# Design review: a helical minibinder for a Microscilla phosphohydrolase

The target was a metal-dependent phosphohydrolase from Microscilla, possibly a single domain of the full protein.

Target sequence: MSDKMIDMPALFKALEFSAFKHKDQRRKGPQNIPYINHPIQVAHVLIETGQAYNTNLLIAAILHDTIEDTDTTEEEIKQVFGENVAALVMEVTDDKNLFWEARKQLQIEKSPFASYDAKLLKLADKICNVRDLVINPPDKWSLDRKLEYLQWASDVIAGIRGVNQPMEDLFDEWIYKAKAYYKMS

The site was a largely hydrophobic surface formed by helices and neighboring loops, with charged residues around its edges. The starting binder had 67 residues and met the site with two helices joined by an acidic stretch.

Starting binder: MPPLSPEAQREIARSLIEAVQERFQKYARKRADDDDDDDADDGVESIIDFIRELLRLYQRFSSESSQ

Backbone model:
Amino acid sequence: MSDKMIDMPALFKALEFSAFKHKDQRRKGPQNIPYINHPIQVAHVLIETGQAYNTNLLIAAILHDTIEDTDTTEEEIKQVFGENVAALVMEVTDDKNLFWEARKQLQIEKSPFASYDAKLLKLADKICNVRDLVINPPDKWSLDRKLEYLQWASDVIAGIRGVNQPMEDLFDEWIYKAKAYYKMS
Amino acid sequence: MPPLSPEAQREIARSLIEAVQERFQKYARKRADDDDDDDADDGVESIIDFIRELLRLYQRFSSESSQ
Repeated sequence: MSDKMIDMPALFKALEFSAFKHKDQRRKGPQNIPYINHPIQVAHVLIETGQAYNTNLLIAAILHDTIEDTDTTEEEIKQVFGENVAALVMEVTDDKNLFWEARKQLQIEKSPFASYDAKLLKLADKICNVRDLVINPPDKWSLDRKLEYLQWASDVIAGIRGVNQPMEDLFDEWIYKAKAYYKMS
Repeated sequence: MPPLSPEAQREIARSLIEAVQERFQKYARKRADDDDDDDADDGVESIIDFIRELLRLYQRFSSESSQ
């Protein structure tokens, strides 16, 4: 299935593209970290923990917030990176016509039916976001909001269980750490 | 130079991702205590230039094995 070599020029292009698109965006938190650090961390989790070396998956991880957070369009991604990358990014992009609460519920409902690669991407993304609740927490979130996020992330990931045991173990590790951190602080 | 094995390419992809991640973490640490710097785009642009340079080196390395 994955006998193909990694398309390294395409991976470099994705890093450059995403860095440019996110150049003015920052993570929520006191450190004012450039946003591009998040998609890079997601790709790193896929490689390091997931041993997921699918070129399209890695590119989609690097690009996964460009449509949601920037002026990037599906057609632009399709033209530059191909239909498979564009489709995967669209699988993990929320419908902006919905209110926040509906978006969260829809992620729970859709997660069992996501493609294999979209499940991996969603899992890596939630690992990174839960980790950030400990390492670089949003400075404007109440404790209740942080705990609600942990439960919601757990509910989304419940639908994708069985996809990659090392990544699922890492997610569980960070959920445990985050719950301990906020219950003891 | 012969074509890289799939395992070698995977190691290069890992190293690339880690190098870029480390570069952004270094940038974030430098700016941790400064809110009003007027050069946030300059920092990201230098990392974009770093990525471009890595691509040029990779392409030169790969093409020399076919000559």

All structures and all changes in binding were predicted by computation, and none was checked by experiment. Each round applied swaps to the working design, the best binder up to that point, and was compared with it.

## Round 1: E18H/Y27W/I48F/R52K

E18H/Y27W/I48F/R52K weakened the modelled interaction and was dropped. In the starting binder, Glu18 hydrogen-bonded to target His44, Tyr27 lay against target Pro34, Ile48 covered target Ala19 and Phe20, and Arg52 formed a salt bridge with target Glu16. The variant could not be placed reliably. Larger rings at 27 and 48 or the shorter reach of lysine may have hurt, but their effects could not be separated.

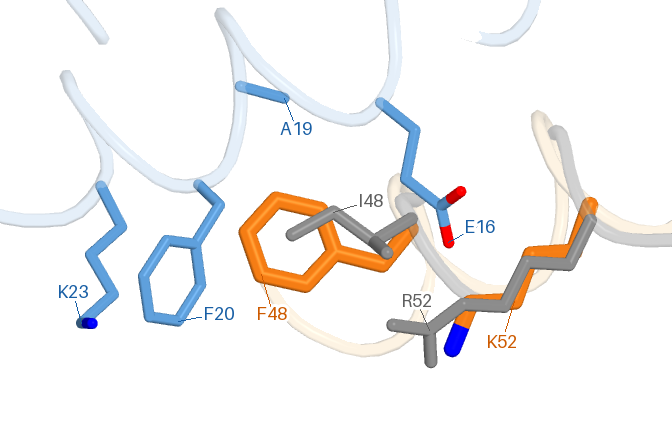
I48F and R52K near target Glu16, Ala19, Phe20 and Lys23, with old side chains in gray, new ones in orange and target residues in blue. Only one of the repeated predictions is pictured each time, with dashes for its possible hydrogen bonds; some don't hold up in repeat predictions, and the text doesn't count them.

## Round 2: V20S

V20S gave a predicted loss and was not kept. Binder Val20, in the first helix, had rested on target Ile40, and the serine variant had no dependable pose. A small hydroxyl side chain was probably a poor substitute for valine on this nonpolar surface.

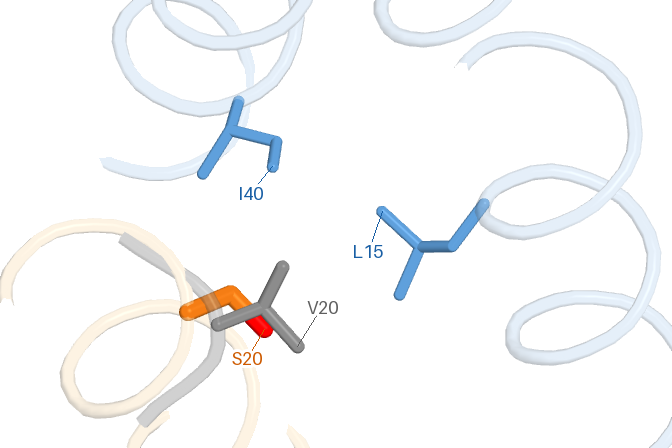
V20S beside target Leu15 and Ile40.

## Round 3: F24M

With F24M the modelled interaction stayed about level, so phenylalanine remained. Binder Phe24 had touched target Pro34, Ile36 and Ile40. Methionine kept both isoleucines and traded Pro34 for Asn37, while the backbone of binder Ala40 gained a hydrogen bond to target Arg26. A flexible hydrophobic chain could apparently stand in for the ring.

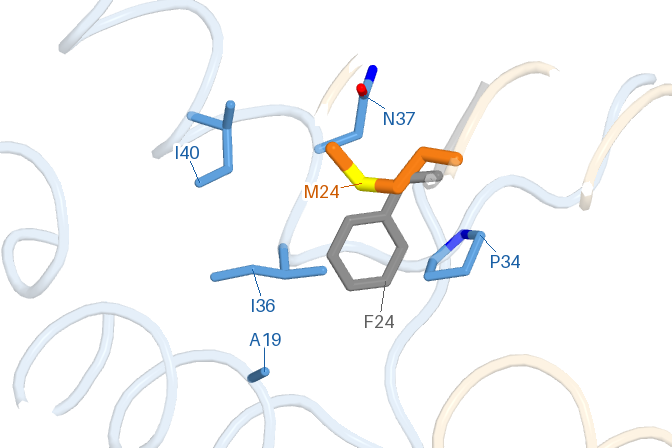
F24M among target Ala19, Pro34, Ile36, Asn37 and Ile40.

## Round 4: Y58R

The modelled interaction got weaker with Y58R, which was discarded. Binder Tyr58, late in the second helix, had lain across target Met8, Pro9 and Phe12. The variant's placement was uncertain, but exchanging an aromatic ring for a charged chain plausibly left that hydrophobic patch poorly covered.

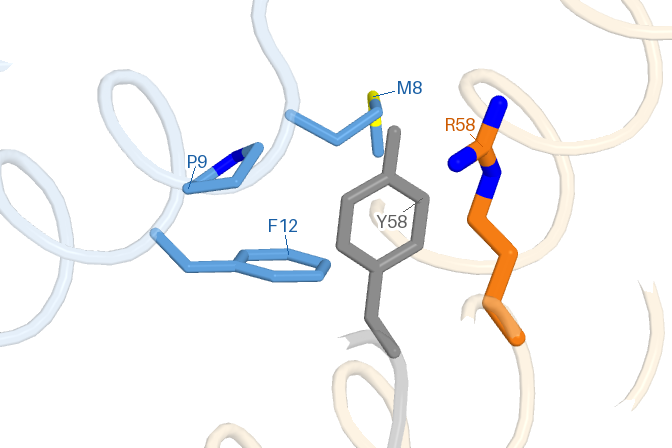
Y58R next to target Met8, Pro9 and Phe12.

## Round 5: E18Q

E18Q brought no clear predicted gain or loss and was left out. Binder Glu18 had hydrogen-bonded to target His44 while sitting near the like charge of target Glu48. Glutamine would remove that repulsion and could still hydrogen-bond, but the variant had no trustworthy pose, so neither effect could be confirmed.

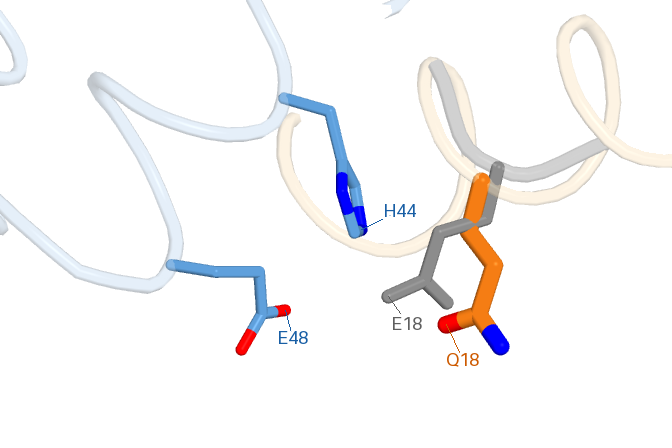
E18Q near target His44 and Glu48.

## Round 6: A13G/I17N/I51A/R52K

A predicted loss followed A13G/I17N/I51A/R52K, and the working design stood. Binder Ala13 had contacted target Met8, Ile17 had met target His44 and Ile47, and Ile51 had covered target Leu15 and Glu16, beside Arg52's salt bridge. No reliable complex emerged. Stripping nonpolar surface from both helices, and adding a helix-destabilizing glycine, offered a likely explanation without singling out any swap.

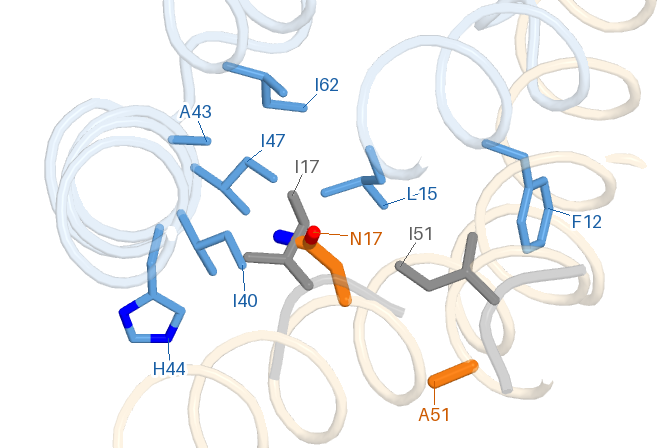
I17N and I51A, with the variant laid onto the earlier design's pose, near target Phe12, Leu15, Ile40, His44 and Ile47.

## Round 7: I51Y

I51Y made the modelled interaction weaker and was set aside. Binder Ile51 had sat against target Leu15 and Glu16, and the tyrosine variant could not be positioned with confidence. The bulky, polar-tipped ring may have fitted badly where a medium aliphatic side chain had served.

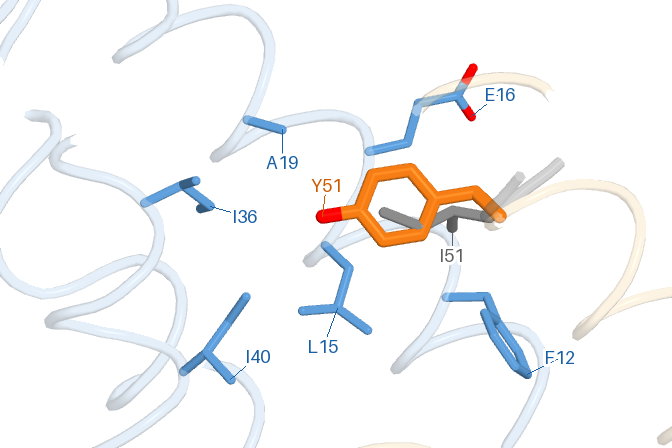
I51Y with target Phe12, Leu15, Glu16, Ala19, Ile36 and Ile40.

## Round 8: A13S

A13S produced a predicted loss, so alanine stayed. The methyl group of binder Ala13 had pressed on target Met8, whereas the serine variant's pose was unresolved. Serine is more polar and less helix-favoring than alanine, and either property could have mattered at such a close contact.

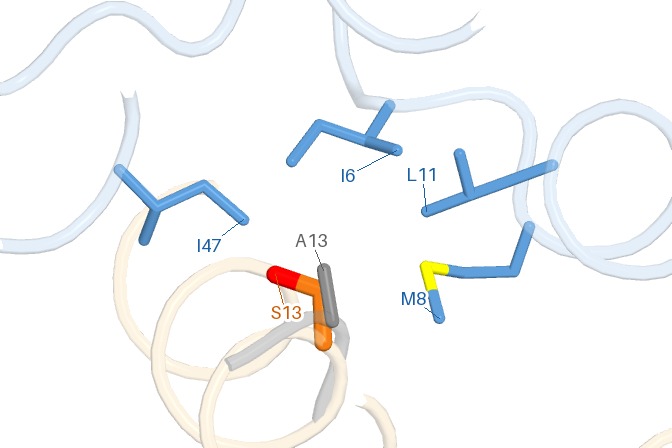
A13S among target Ile6, Met8, Leu11 and Ile47.

## Round 9: I17T

I17T left the modelled interaction roughly unchanged and was not adopted. Binder Ile17 had packed on target His44 and Ile47; threonine lost Ile47 but added a hydrogen bond to His44. Elsewhere, binder Gln21 reached target Gln41 and binder Glu18 no longer lay close to target Glu48, while binder Arg10 lost target Ile6 and binder Arg14 lost its hydrogen bond to target Tyr53. These changes seemed to cancel.

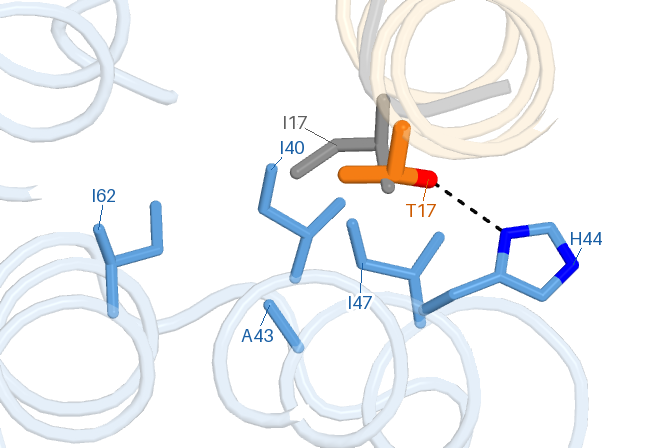
I17T beside target Ile40, Ala43, His44 and Ile47.

## Round 10: E18D/F24L/R52Q/Y58F

The modelled interaction weakened with E18D/F24L/R52Q/Y58F, and none was retained. The swaps shortened the binder's hydrogen-bond partner for target His44, removed the ring over target Ile36 and Ile40, neutralized the partner of target Glu16, and took the hydroxyl off the ring near target Phe12. Glutamine could not keep the salt bridge, but without a credible pose or separate tests the cause stayed open.

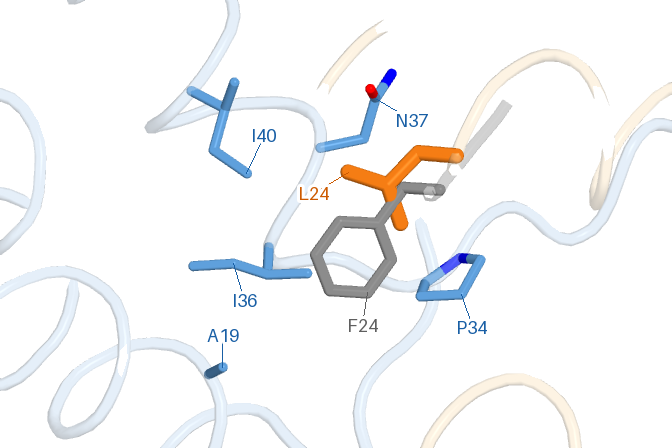
F24L near target Ala19, Pro34, Ile36, Asn37 and Ile40.

## Round 11: L16V

L16V strengthened the modelled interaction and entered the working design. Binder Leu16, in the first helix, had touched target Leu11, Phe12 and Leu15. Valine kept only Phe12, and binder Tyr58 also lost target Pro9. The contacts therefore did not explain the gain, although a smaller hydrophobic residue may have eased crowding.

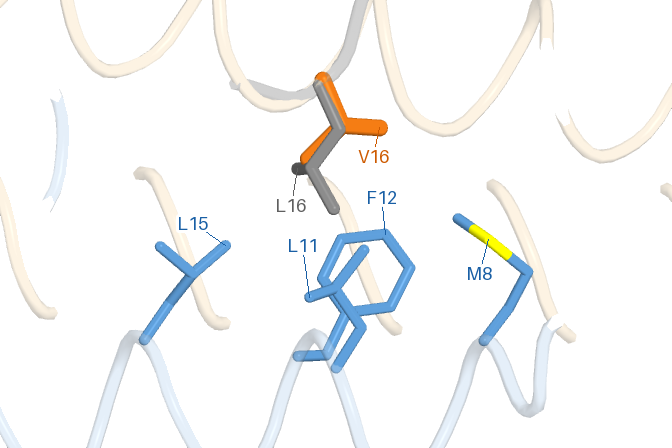
L16V against target Met8, Leu11, Phe12 and Leu15.

## Round 12: Q21T

Q21T came out as a predicted loss and went no further. In the working design, binder Gln21 lay against target Ile40 and His44, which threonine only grazed. The short, branched side chain probably lacked the reach this position needed.

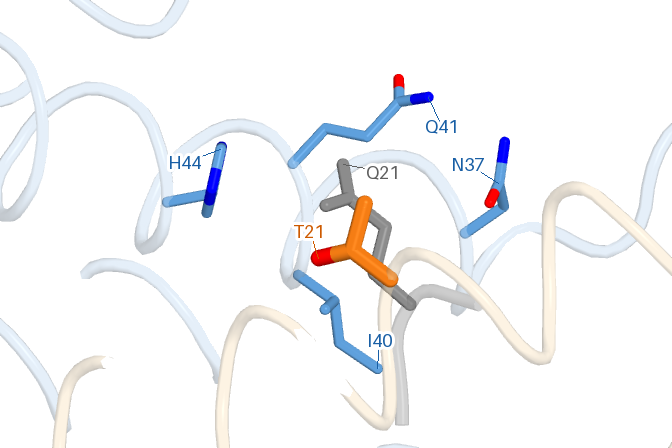
Q21T facing target Asn37, Ile40, Gln41 and His44.

## Round 13: V44L

With V44L the modelled interaction got weaker, and valine was kept. Binder residue 44, early in the second helix, leaned on target Lys23 both before and after the swap. The longer side chain found no new partner, and the contacts gave no clear reason for the loss.

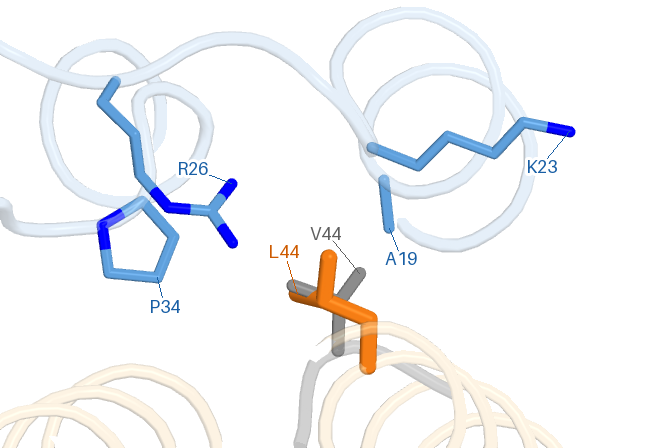
V44L near target Ala19, Lys23, Arg26 and Pro34.

## Round 14: Q9N

Q9N gave a large predicted gain and joined L16V in the working design. Binder Gln9 had packed on target Met5 and hydrogen-bonded to the backbone of target Ile6. Asparagine preserved both interactions and also packed on Ile6.

Further along the first helix, binder Ala13 gained target Ile6, Val16 gained target Met8, and Ile17 gained target Leu11. Binder Arg10 lost target Ile6, and Arg14 lost its hydrogen bond to target Tyr53. Making the same backbone hydrogen bond with a shorter amide may have drawn the helix closer to the hydrophobic surface.

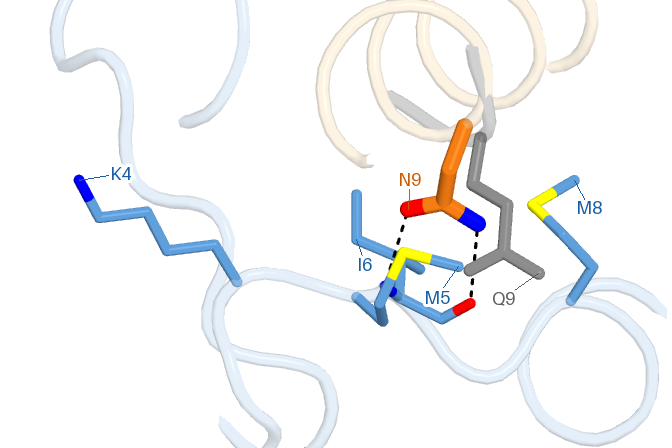
Q9N beside target Lys4, Met5, Ile6 and Met8.

## Round 15: P6E/Q21L/V44L/L55K

The modelled interaction grew stronger with P6E/Q21L/V44L/L55K, and all four were carried forward. Binder Glu6 kept proline's contact with target Met5, and Lys55 kept leucine's with target Phe12, presumably through its aliphatic stem. Binder Leu21 held target Ile40 and His44 and added Gln41. Leu44 extended beyond target Lys23 to Arg26 and Ile36, and binder Val20 gained target Leu15.

Broader packing may have helped, but no swap could be credited alone. V44L by itself had been a predicted loss in round 13, so either its effect depended on the surrounding sequence or the other swaps outweighed it.

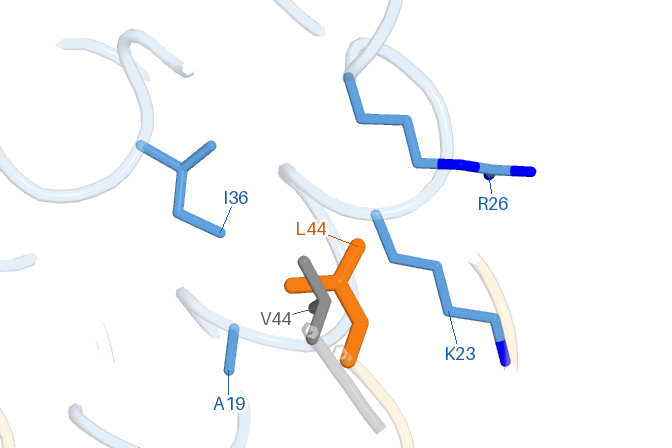
V44L with target Ala19, Lys23, Arg26 and Ile36.

## Round 16: N9V/D41E/L44W/I51F

N9V/D41E/L44W/I51F caused a large predicted loss and was rejected. Valine could not supply the side-chain hydrogen bond that binder Asn9 had made to the backbone of target Ile6. Large rings replaced binder Leu44, by target Lys23, Arg26 and Ile36, and binder Ile51, by target Leu15 and Glu16. Binder Asp41 had only brushed target Lys23. No convincing pose was found; the missing hydrogen bond and added bulk were both plausible causes.

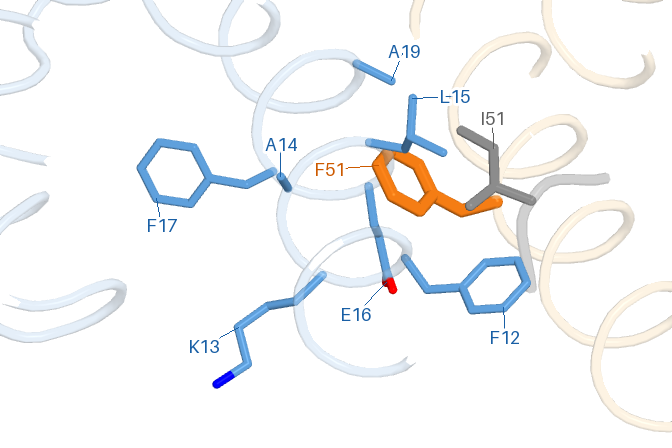
I51F, with the variant laid onto the earlier design's pose, near target Phe12, Leu15, Glu16 and Ala19.

## Round 17: R14K

R14K made little difference to the modelled interaction, and arginine stayed. Binder Arg14 had packed on target Ile47 and Glu48 and formed a salt bridge with Glu48. Lysine kept the packing without the bridge, which suggested that this exact pairing contributed little.

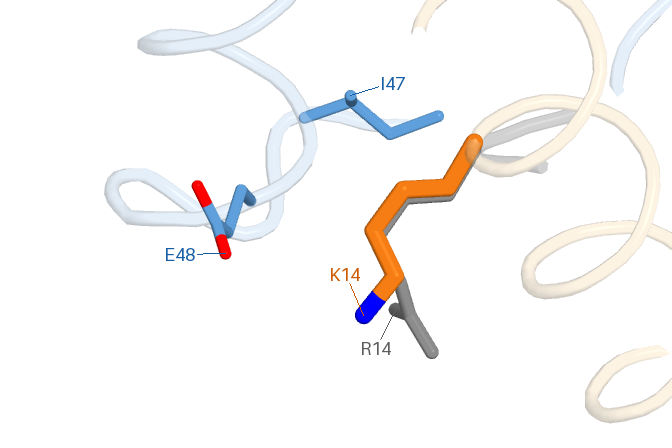
R14K next to target Ile47 and Glu48.

## The best design

The best design was the one from round 15, carrying P6E/Q9N/L16V/Q21L/V44L/L55K. Its modelled interaction was far stronger than that of the starting binder, and its interface was predicted with confidence.

Final binder: MPPLSEEANREIARSVIEAVLERFQKYARKRADDDDDDDADDGLESIIDFIRELKRLYQRFSSESSQ

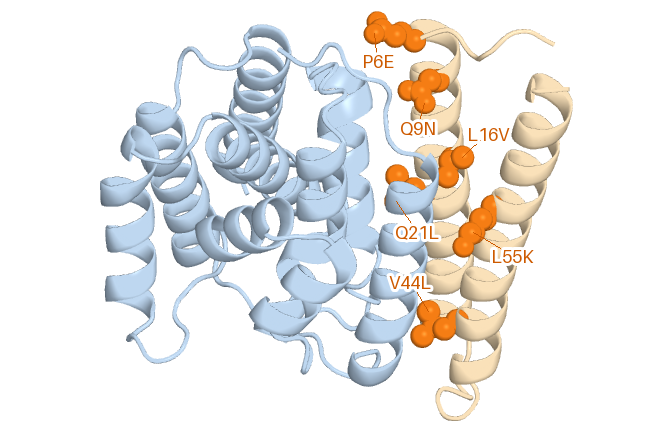
The whole final complex, with the target in pale blue, the binder in pale orange and side chains that differ from the start as orange spheres.

## What the predictions favored

On the binder's first helix, the predictions favored a short amide at 9, hydrogen-bonded to the backbone of target Ile6, followed by compact nonpolar residues: alanine at 13 against target Ile6 and Met8, valine at 16 against Met8 and Phe12, and valine at 20 against Leu15. Position 21 appeared to need enough length to reach target Ile40 and His44. There was more latitude at 14 (arginine or lysine), 17 (isoleucine or threonine) and 24 (phenylalanine or methionine).

On the second helix, the best design placed isoleucines at 48 and 51 over target Ala19, Phe20 and Leu15, and tyrosine at 58 over target Met8 and Phe12. Binder Glu45 and Arg52 paired with target Lys23 and Glu16, respectively, though neither bridge was tested alone. Leucine at 44 appeared in a predicted gain only alongside other swaps.

The predictions argued against serine at 13 or 20, threonine at 21, tyrosine at 51 and arginine at 58. Large rings at 44 and 48 and phenylalanine at 51 were also suspect, though they were tried only in combinations. Overall, the modelled site favored closely fitting hydrophobic side chains and a well-placed backbone hydrogen bond over added bulk.